An antibody Fv against a YCII-related domain

A helix-borne tryptophan is the landmark of this site on a YCII-related domain-containing protein from Gammaproteobacteria. Beside it lie a strand rich in glycine and serine and, further along the helix, an asparagine and a glutamate. All structures and binding changes described here were computed, not measured.

Target (possibly one domain of the protein): MAQFLMIMLEGDSVGDWATYVNSLAEQGRLRGGSSLGNGIRLTKGNADQPCNATGFIRVEASSLEDARSLLRGNPLFEGGGVIELLEELPG

Starting Fv: VH: EVQLQQSGTVLARPGASVKMSCEASGYSIRSYEFHWVKQRPGQGLEWIGAINPKNGKTSYIQKFKGKAKLTAVTSTTSVYMELSSLTNEDSAVYYCTLADYFRQEIYWGQGTLVTVSA VL: EIVLTQSPVTLSVTPGDSVSLSCRASRDVRRGLHWFQQTSHESPRLLIKYADQLDSGIPSRFSGSGSGTDFTLSINSVETEDFGMYFCQQFKTKPYTFGGGTKLEIK

Predicted structure:
Amino acid sequence: MAQFLMIMLEGDSVGDWATYVNSLAEQGRLRGGSSLGNGIRLTKGNADQPCNATGFIRVEASSLEDARSLLRGNPLFEGGGVIELLEELPG
Amino acid sequence: EVQLQQSGTVLARPGASVKMSCEASGYSIRSYEFHWVKQRPGQGLEWIGAINPKNGKTSYIQKFKGKAKLTAVTSTTSVYMELSSLTNEDSAVYYCTLADYFRQEIYWGQGTLVTVSA
Amino acid sequence: EIVLTQSPVTLSVTPGDSVSLSCRASRDVRRGLHWFQQTSHESPRLLIKYADQLDSGIPSRFSGSGSGTDFTLSINSVETEDFGMYFCQQFKTKPYTFGGGTKLEIK
């Protein structure tokens, strides 16, 4: 089992975040997360750009494909929003 | 960190209404839900209801339907609870809480004391 | 509505004792249960989330266990700041509900 980050970018949400996150906890897959506030994207010599990330949820899964299946019911994903799903490599 | 600031103490007469507020600071509202909780002196906690300030969706426990009304202001740093037809049974501290589903945290305001007396 | 029954209602102990507090749900809530602590006249705070996960900043002497309908909060070696009220809350199904609370008091 490995850990994966679901990074929620902006978009419309469908459904209920409480229901989704509770279902991850009930499956024993929930491993933390955080809400992200206003952010900026910085490139030396360029104007600041807005950052789209709104938060992340950490999940435990056996593979990227298994982690992908955990997006079922995610309100942002089901609303057509953008999720970046990345393996968090062990140290 | 996240701070929830609630409005001040209310002294009211039976039959009146009161509207109290809860303001979150230090946070952008993305996946939060505000909840309200009643605690009479020396007693336990009673869940009143919840509001999703992004879409205005509410839910209430049956005891408080028609008694409490939850509202939110545009884009969601403040929510309100109005209690109507006040009686002595409404004298309590009322807490707002903020559920952050990404962080898996619950934050509590300092409470608003409501005292109803003839 | 799901009823949560906490026991005992009051628990009198000496600092250094270890204790267990019970919360029983009228229906299966799986792991949808939090524990809150309320000391003094302050607002409650989250102690244990999802039945057994320690919230950030909570001392390791606290632990939670259980799923379904029977849940336990344990305090290993009670300290003086631990005296106060402890509440369980289910969040499996709205409306959410709280238990009646357990008062942990000094002997």
């Amino acid at each position: 089992m490995a850990q994966f980050l679901m990074i929620m970018l902006e978009g419309d949400s469908v459904g209920d975040w409480a229901t989704y996150v509770n279902s991850l906890a009930e499956q024993g897959r929930l491993r933390g997360g955080s809400s992200l506030g206003n952010g900026i994207r910085l490139t030396k010599g360029n104007a600041d750009q807005p950052c789209n990330a709104t938060g992340f949820i950490r999940v435990e899964a056996s593979s990227l494909e298994d982690a992908r299946s955990l997006l079922r019911g995610n309100p942002l994903f089901e609303g057509g929003g953008v999720i970046e799903l990345l393996e968090e490599l062990p140290g | 960190e996240v701070q929830l600031q609630q409005s001040g103490t209310v002294l009211a007469r039976p039959g009146a209404s009161v509207k109290m507020s809860c303001e979150a600071s230090g946070y952008s509202i993305r996946s939060y839900e505000f909840h309200w909780v009643k605690q009479r002196p020396g007693q336990g906690l009673e869940w009143i209801g919840a509001i999703n300030p992004k879409n205005g969706k509410t839910s209430y426990i049956q005891k408080f339907k028609g008694k409490a009304k939850l509202t939110a202001v545009t884009s969601t740093t403040s929510v309100y609870m109005e209690l109507s037809s006040l009686t002595n049974e409404d004298s309590a501290v009322y807490y707002c809480t903020l559920a952050d589903y990404f962080r898996q945290e619950i934050y509590w305001g300092q409470g608003t004391l409501v005292t109803v007396s003839a | 509505e799901i009823v949560l029954t906490q026991s005992p209602v009051t628990l009198s102990v000496t600092p250094g004792d270890s204790v267990s507090l019970s919360c029983r749900a009228s229906r299966d809530v799986r792991r949808g249960l939090h524990w809150f602590q309320q000391t003094s006249h302050e607002s409650p705070r989250l102690l244990i989330k999802y039945a057994d996960q320690l919230d950030s900043g909570i001392p390791s002497r606290f632990s939670g266990s259980g799923s379904g309908t029977d849940f336990t909060l344990s305090i290993n070696s009670v300290e003086t700041e631990d005296f106060g009220m402890y509440f369980c809350q289910q969040f499996k199904t709205k409306p959410y509900t709280f238990g009646g609370g357990t008062k942990l008091e000094i002997k």

Numbering is sequential along each chain, not by an antibody convention. Binder residues are marked heavy or light, and all others belong to the target. At the start, heavy CDR3 lay against Trp17 and the strand from Gly32 to Ser35, while the light chain met the helix around Asn22 and Glu26. Each mutant was made from the best design so far, the parent, and compared with it.

1. Heavy Y101I replaced a CDR3 tyrosine that rested against Trp17 and Ala18. The prediction was a large loss, and the starting design remained the parent. The mutant could not be placed reliably, so its contacts were unknown. A short, branched isoleucine probably covered the helix less well than a flat ring.

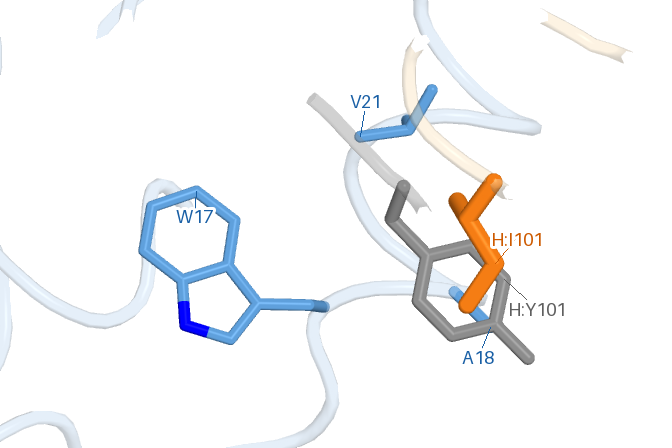
Heavy Y101I near target Trp17, Ala18 and Val21, with the old side chain gray, the new one orange and target residues blue. In every panel, a dashed line is a polar contact in that particular model; the discussion ignores those that don't recur across predictions.

2. Heavy R30F/light G32L changed both CDR1 loops, where the arginine had leaned on Thr54 and the glycine had made no lasting contact. The pair came out ahead in the prediction and became the parent. Heavy Phe30 kept the Thr54 contact, light Leu32 reached Asn22 and Glu26, and light Tyr50 gained a hydrogen bond to Asn22. Extra nonpolar contact may have helped, but neither substitution could be credited alone.

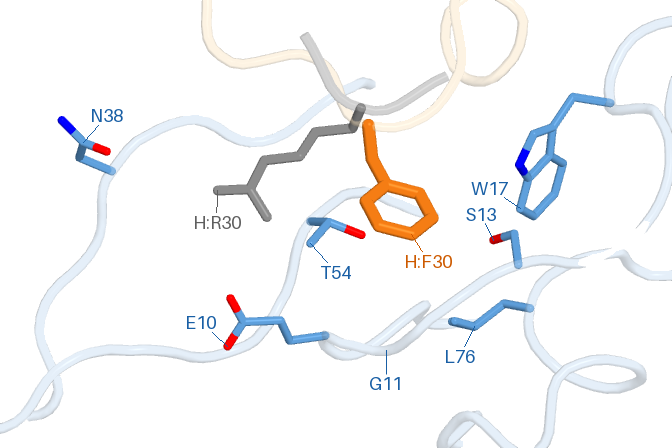
Heavy R30F with target residues including Trp17, Thr54 and Leu76.

3. Heavy D100H/R103H altered two CDR3 residues facing the strand: the aspartate had hydrogen-bonded to Ser35, and the arginine had bonded to and lain against Ser34. This mutant fell far behind in the prediction and was dropped. No trustworthy arrangement of the complex emerged. Two rigid rings may have fitted poorly against the strand, though either could have been responsible.

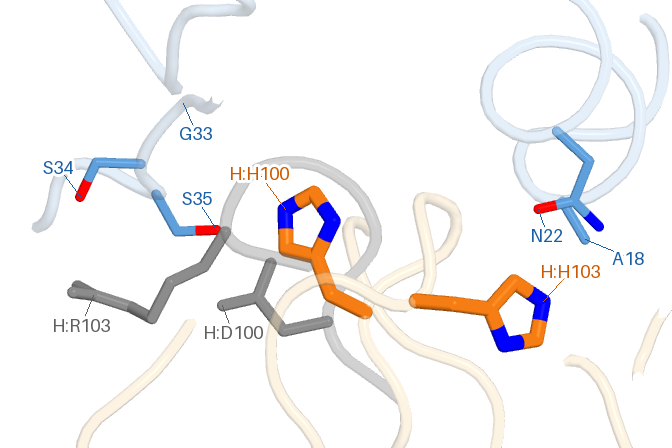
Heavy D100H/R103H, laid onto the parent's pose, near target Gly33, Ser34 and Ser35.

4. Heavy R103S changed only the arginine that bonded to Ser34. It gave a predicted gain and was carried forward. The serine merely grazed Gly33 and Ser34, while neighbouring heavy Gln104 picked up a contact with Val21. The arginine's hydrogen bond was evidently dispensable, and a smaller side chain perhaps let the loop settle more comfortably.

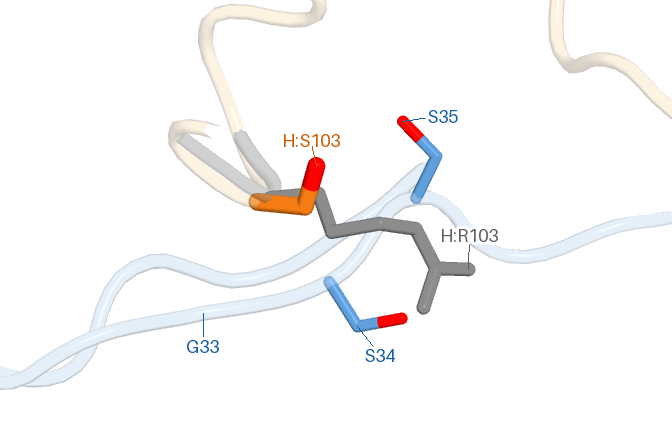
Heavy R103S beside target Gly33, Ser34 and Ser35.

5. Heavy D100Q/light L32T replaced the aspartate bonded to Ser35 and the leucine lying on Asn22 and Glu26. A large predicted loss left the parent in place. Yet heavy Gln100 still bonded to Ser35, light Thr32 touched both helix residues, and the backbone of light Phe91 gained a hydrogen bond to Asn22. The contacts did not explain the result.

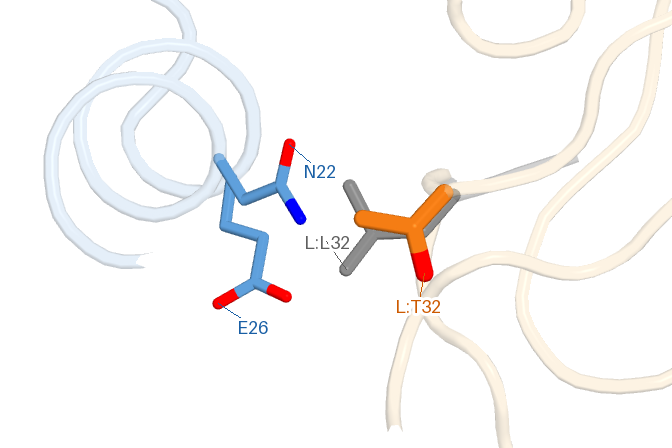
Light L32T beside target Asn22 and Glu26.

6. Heavy Y101I was tried on the current parent, whose tyrosine still covered Trp17 and Ala18. It came out behind in the prediction and was not kept. Isoleucine held Trp17 but missed Ala18. Heavy Phe102 lost its backbone hydrogen bond to Ser34 and its Thr54 contact, and heavy Gln104 left Gly32, suggesting that the tyrosine helped seat the whole loop.

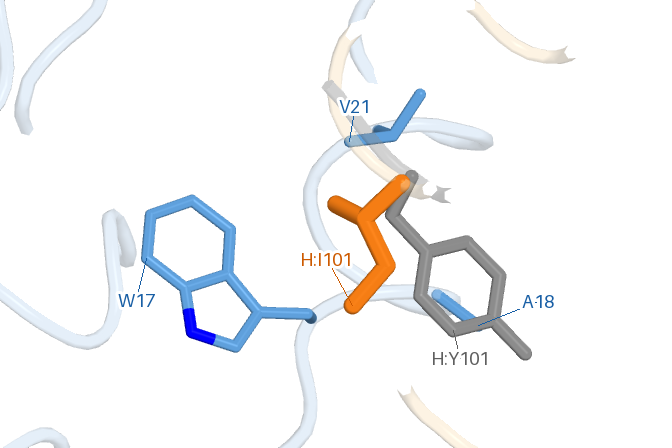
Heavy Y101I near target Trp17, Ala18 and Val21.

7. Heavy F30G/light L32D removed the ring on Thr54 and the leucine on Asn22 and Glu26. Predicted binding was essentially unchanged, so the parent stayed. The glycine made no persistent contact, and the aspartate touched only Asn22, perhaps avoiding the like charge of Glu26. Neither hydrophobic side chain appeared essential, which left the source of mutant 2's predicted gain uncertain.

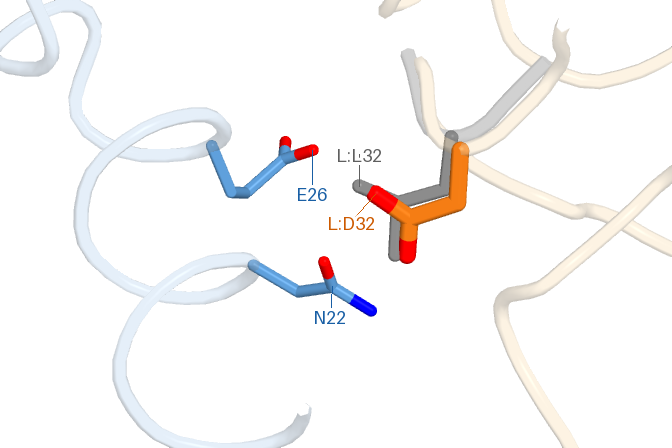
Light L32D beside target Asn22 and Glu26.

8. Light K94R exchanged a CDR3 lysine that had no regular partner on the target. The mutant came out level in the prediction and was set aside. Arginine found no partner either, as might be expected of a charge-preserving swap outside the interface.

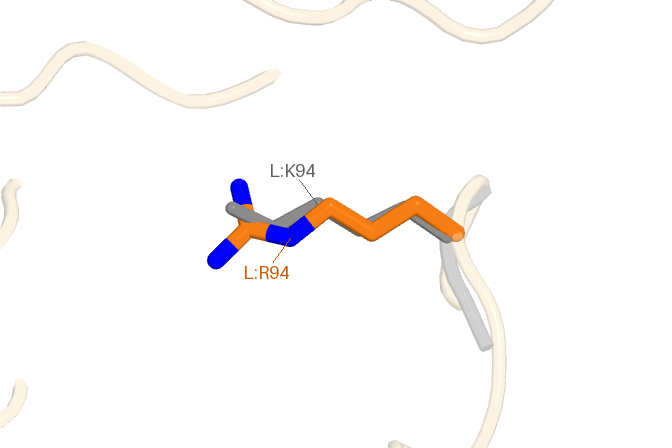
Light K94R, with no target residue close enough to be drawn.

9. Heavy F30M/light D52N changed the phenylalanine on Thr54 and a CDR2 aspartate that stood clear of the target. The prediction hardly moved, and the parent was retained. Methionine touched Thr54 and Leu76, heavy Phe102 lost Thr54, and the asparagine remained unengaged. Heavy position 30 again seemed tolerant.

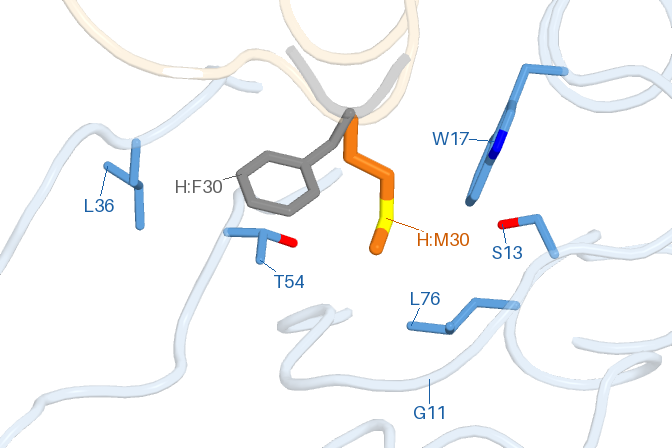
Heavy F30M with target residues including Trp17, Thr54 and Leu76.

10. Heavy S103Q/light Y50I replaced the serine skimming Gly33 and Ser34, along with a CDR2 tyrosine that bonded to Asn22 and covered Asn22, Ala25 and Leu30. The predicted loss was large, and the pair was discarded. Its position on the target was too uncertain to read. Isoleucine lacks tyrosine's ring and hydroxyl, and glutamine restored bulk near the strand, so either could have mattered.

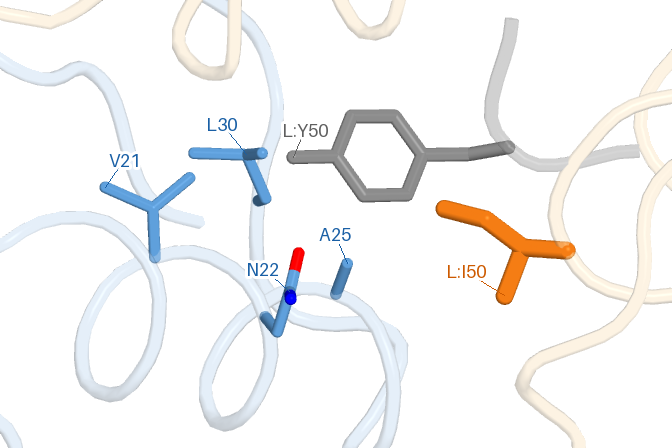
Light Y50I near target Val21, Asn22, Ala25 and Leu30.

11. Heavy Y101I/light F91W changed an aromatic in each CDR3, the tyrosine on Trp17 and Ala18 and the phenylalanine on Asn22. This combination came out far behind in the prediction and went no further. Isoleucine kept only Trp17, and tryptophan just brushed Asn22. Heavy Phe102 left Thr54, and light Tyr50 no longer lay against Asn22. New hydrogen bonds, from the heavy Phe102 backbone to that of Gly33 and from light Gln53 to the Leu30 backbone, apparently did not make up for the looser packing.

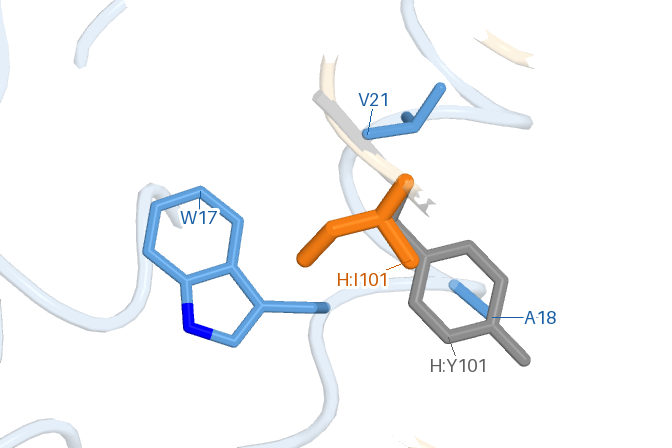
Heavy Y101I near target Trp17, Ala18 and Val21.

12. Light F91W alone enlarged the ring that rested on Asn22. The result was a predicted loss, so the phenylalanine stayed. The tryptophan's backbone bonded to Asn22, and heavy Gln104 bonded to the Gly32 backbone but lost Val21. Light Tyr50 gave up both its hydrogen bond and its packing with Asn22, probably because the larger ring disturbed the fit around that residue.

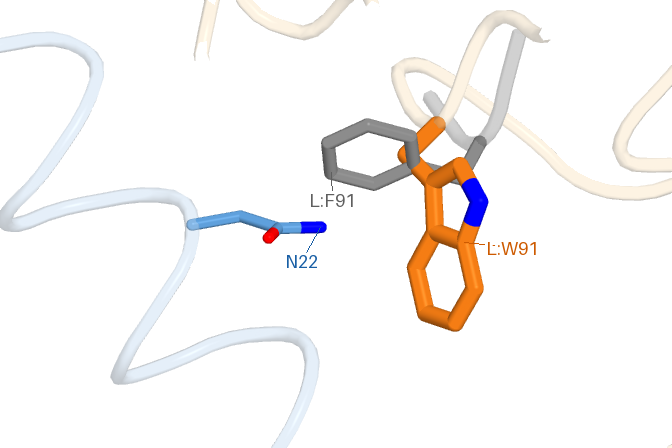
Light F91W beside target Asn22.

13. Light L32W replaced the leucine lying across Asn22 and Glu26. It brought a large predicted loss and was rejected. Tryptophan touched Asn22 and bonded to its backbone but no longer packed against Glu26. The indole was probably too bulky to sit well against the helix.

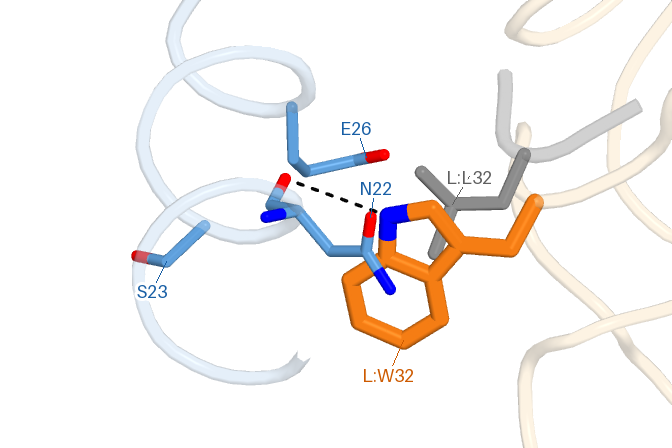
Light L32W near target Asn22, Ser23 and Glu26.

14. Heavy S28N/F102S changed a CDR1 serine that grazed Leu36 and the CDR3 phenylalanine nestled among Met8, Trp17, Ser34, Ser35, Thr54, Gly55 and Ile57. In the prediction it fell far behind the parent, which was kept. Heavy Ser102 retained the backbone bond to Ser34 and added hydrogen bonds to Ser34 and Ser35, while heavy Asn28 only skimmed Ser35. Heavy Phe30 picked up Met8, Trp17 and Gly55, and heavy Gln104 lost Val21. Removing the ring from its pocket was the likeliest cause, although that substitution was not tested alone.

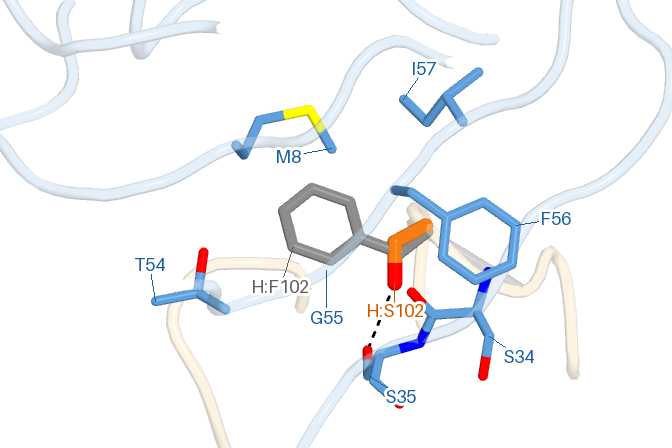
Heavy F102S among target residues including Met8, Ser34, Ser35, Thr54 and Ile57.

15. Heavy E105R reversed the charge of a CDR3 residue with no stable target contact. There was no appreciable predicted change, and the parent stood. The arginine also stayed off the target, so charge here seemed to matter little.

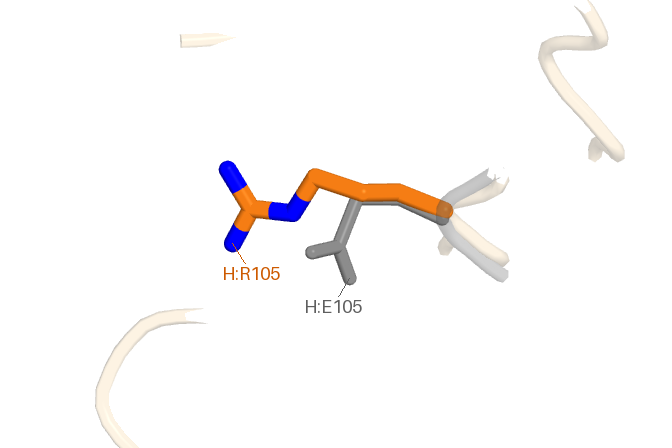
Heavy E105R, with no target residue near enough to be drawn.

16. Light L32R put a positive charge in place of the leucine on Asn22 and Glu26. It came out behind in the prediction and was not adopted. Arginine kept both contacts and formed a salt bridge with Glu26, so the contacts alone did not account for this. The cost of confining a long, charged side chain may have outweighed the pairing.

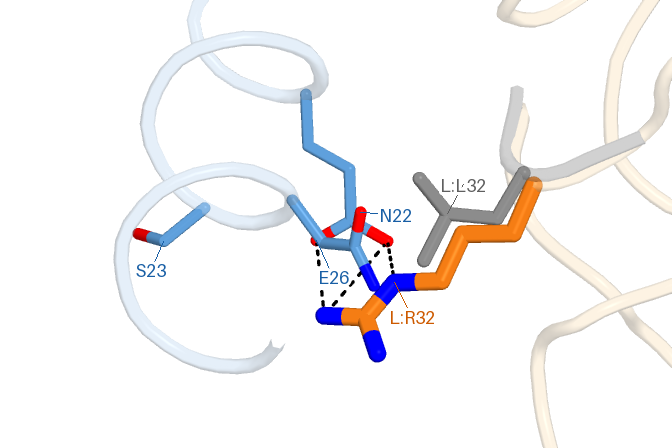
Light L32R near target Asn22, Ser23 and Glu26.

The best design was mutant 4, carrying heavy R30F/R103S and light G32L. It came out far ahead of the start in the prediction, with a confidently modelled interface.

Final Fv: VH: EVQLQQSGTVLARPGASVKMSCEASGYSIFSYEFHWVKQRPGQGLEWIGAINPKNGKTSYIQKFKGKAKLTAVTSTTSVYMELSSLTNEDSAVYYCTLADYFSQEIYWGQGTLVTVSA VL: EIVLTQSPVTLSVTPGDSVSLSCRASRDVRRLLHWFQQTSHESPRLLIKYADQLDSGIPSRFSGSGSGTDFTLSINSVETEDFGMYFCQQFKTKPYTFGGGTKLEIK

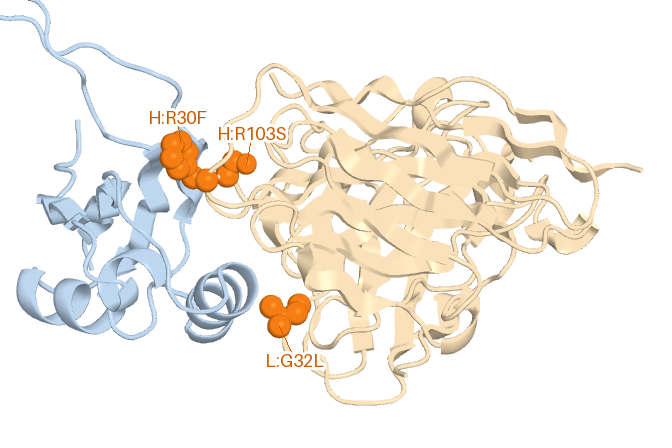
The final complex, with the target pale blue, the binder pale orange and side chains that differ from the start as orange spheres.

For this target, the predictions favored an interface built around heavy CDR3: Phe102 in the pocket between Trp17 and the strands, Tyr101 over Trp17 and Ala18, and a small serine at 103, with Gln104 reaching Val21, Leu30 and Gly32. Heavy Asp100, bonded to Ser35, seemed worth keeping, though it was only changed in pairs. On the light chain they favored Tyr50 (likewise changed only in a pair) and Phe91 around Asn22, with a modest side chain such as leucine at 32. Heavy 30, heavy 105, light 52 and light 94 appeared permissive. The predictions argued against isoleucine at heavy 101, tryptophan at light 32 or 91, arginine at light 32, and trading well-fitted nonpolar packing for extra hydrogen bonds or a salt bridge.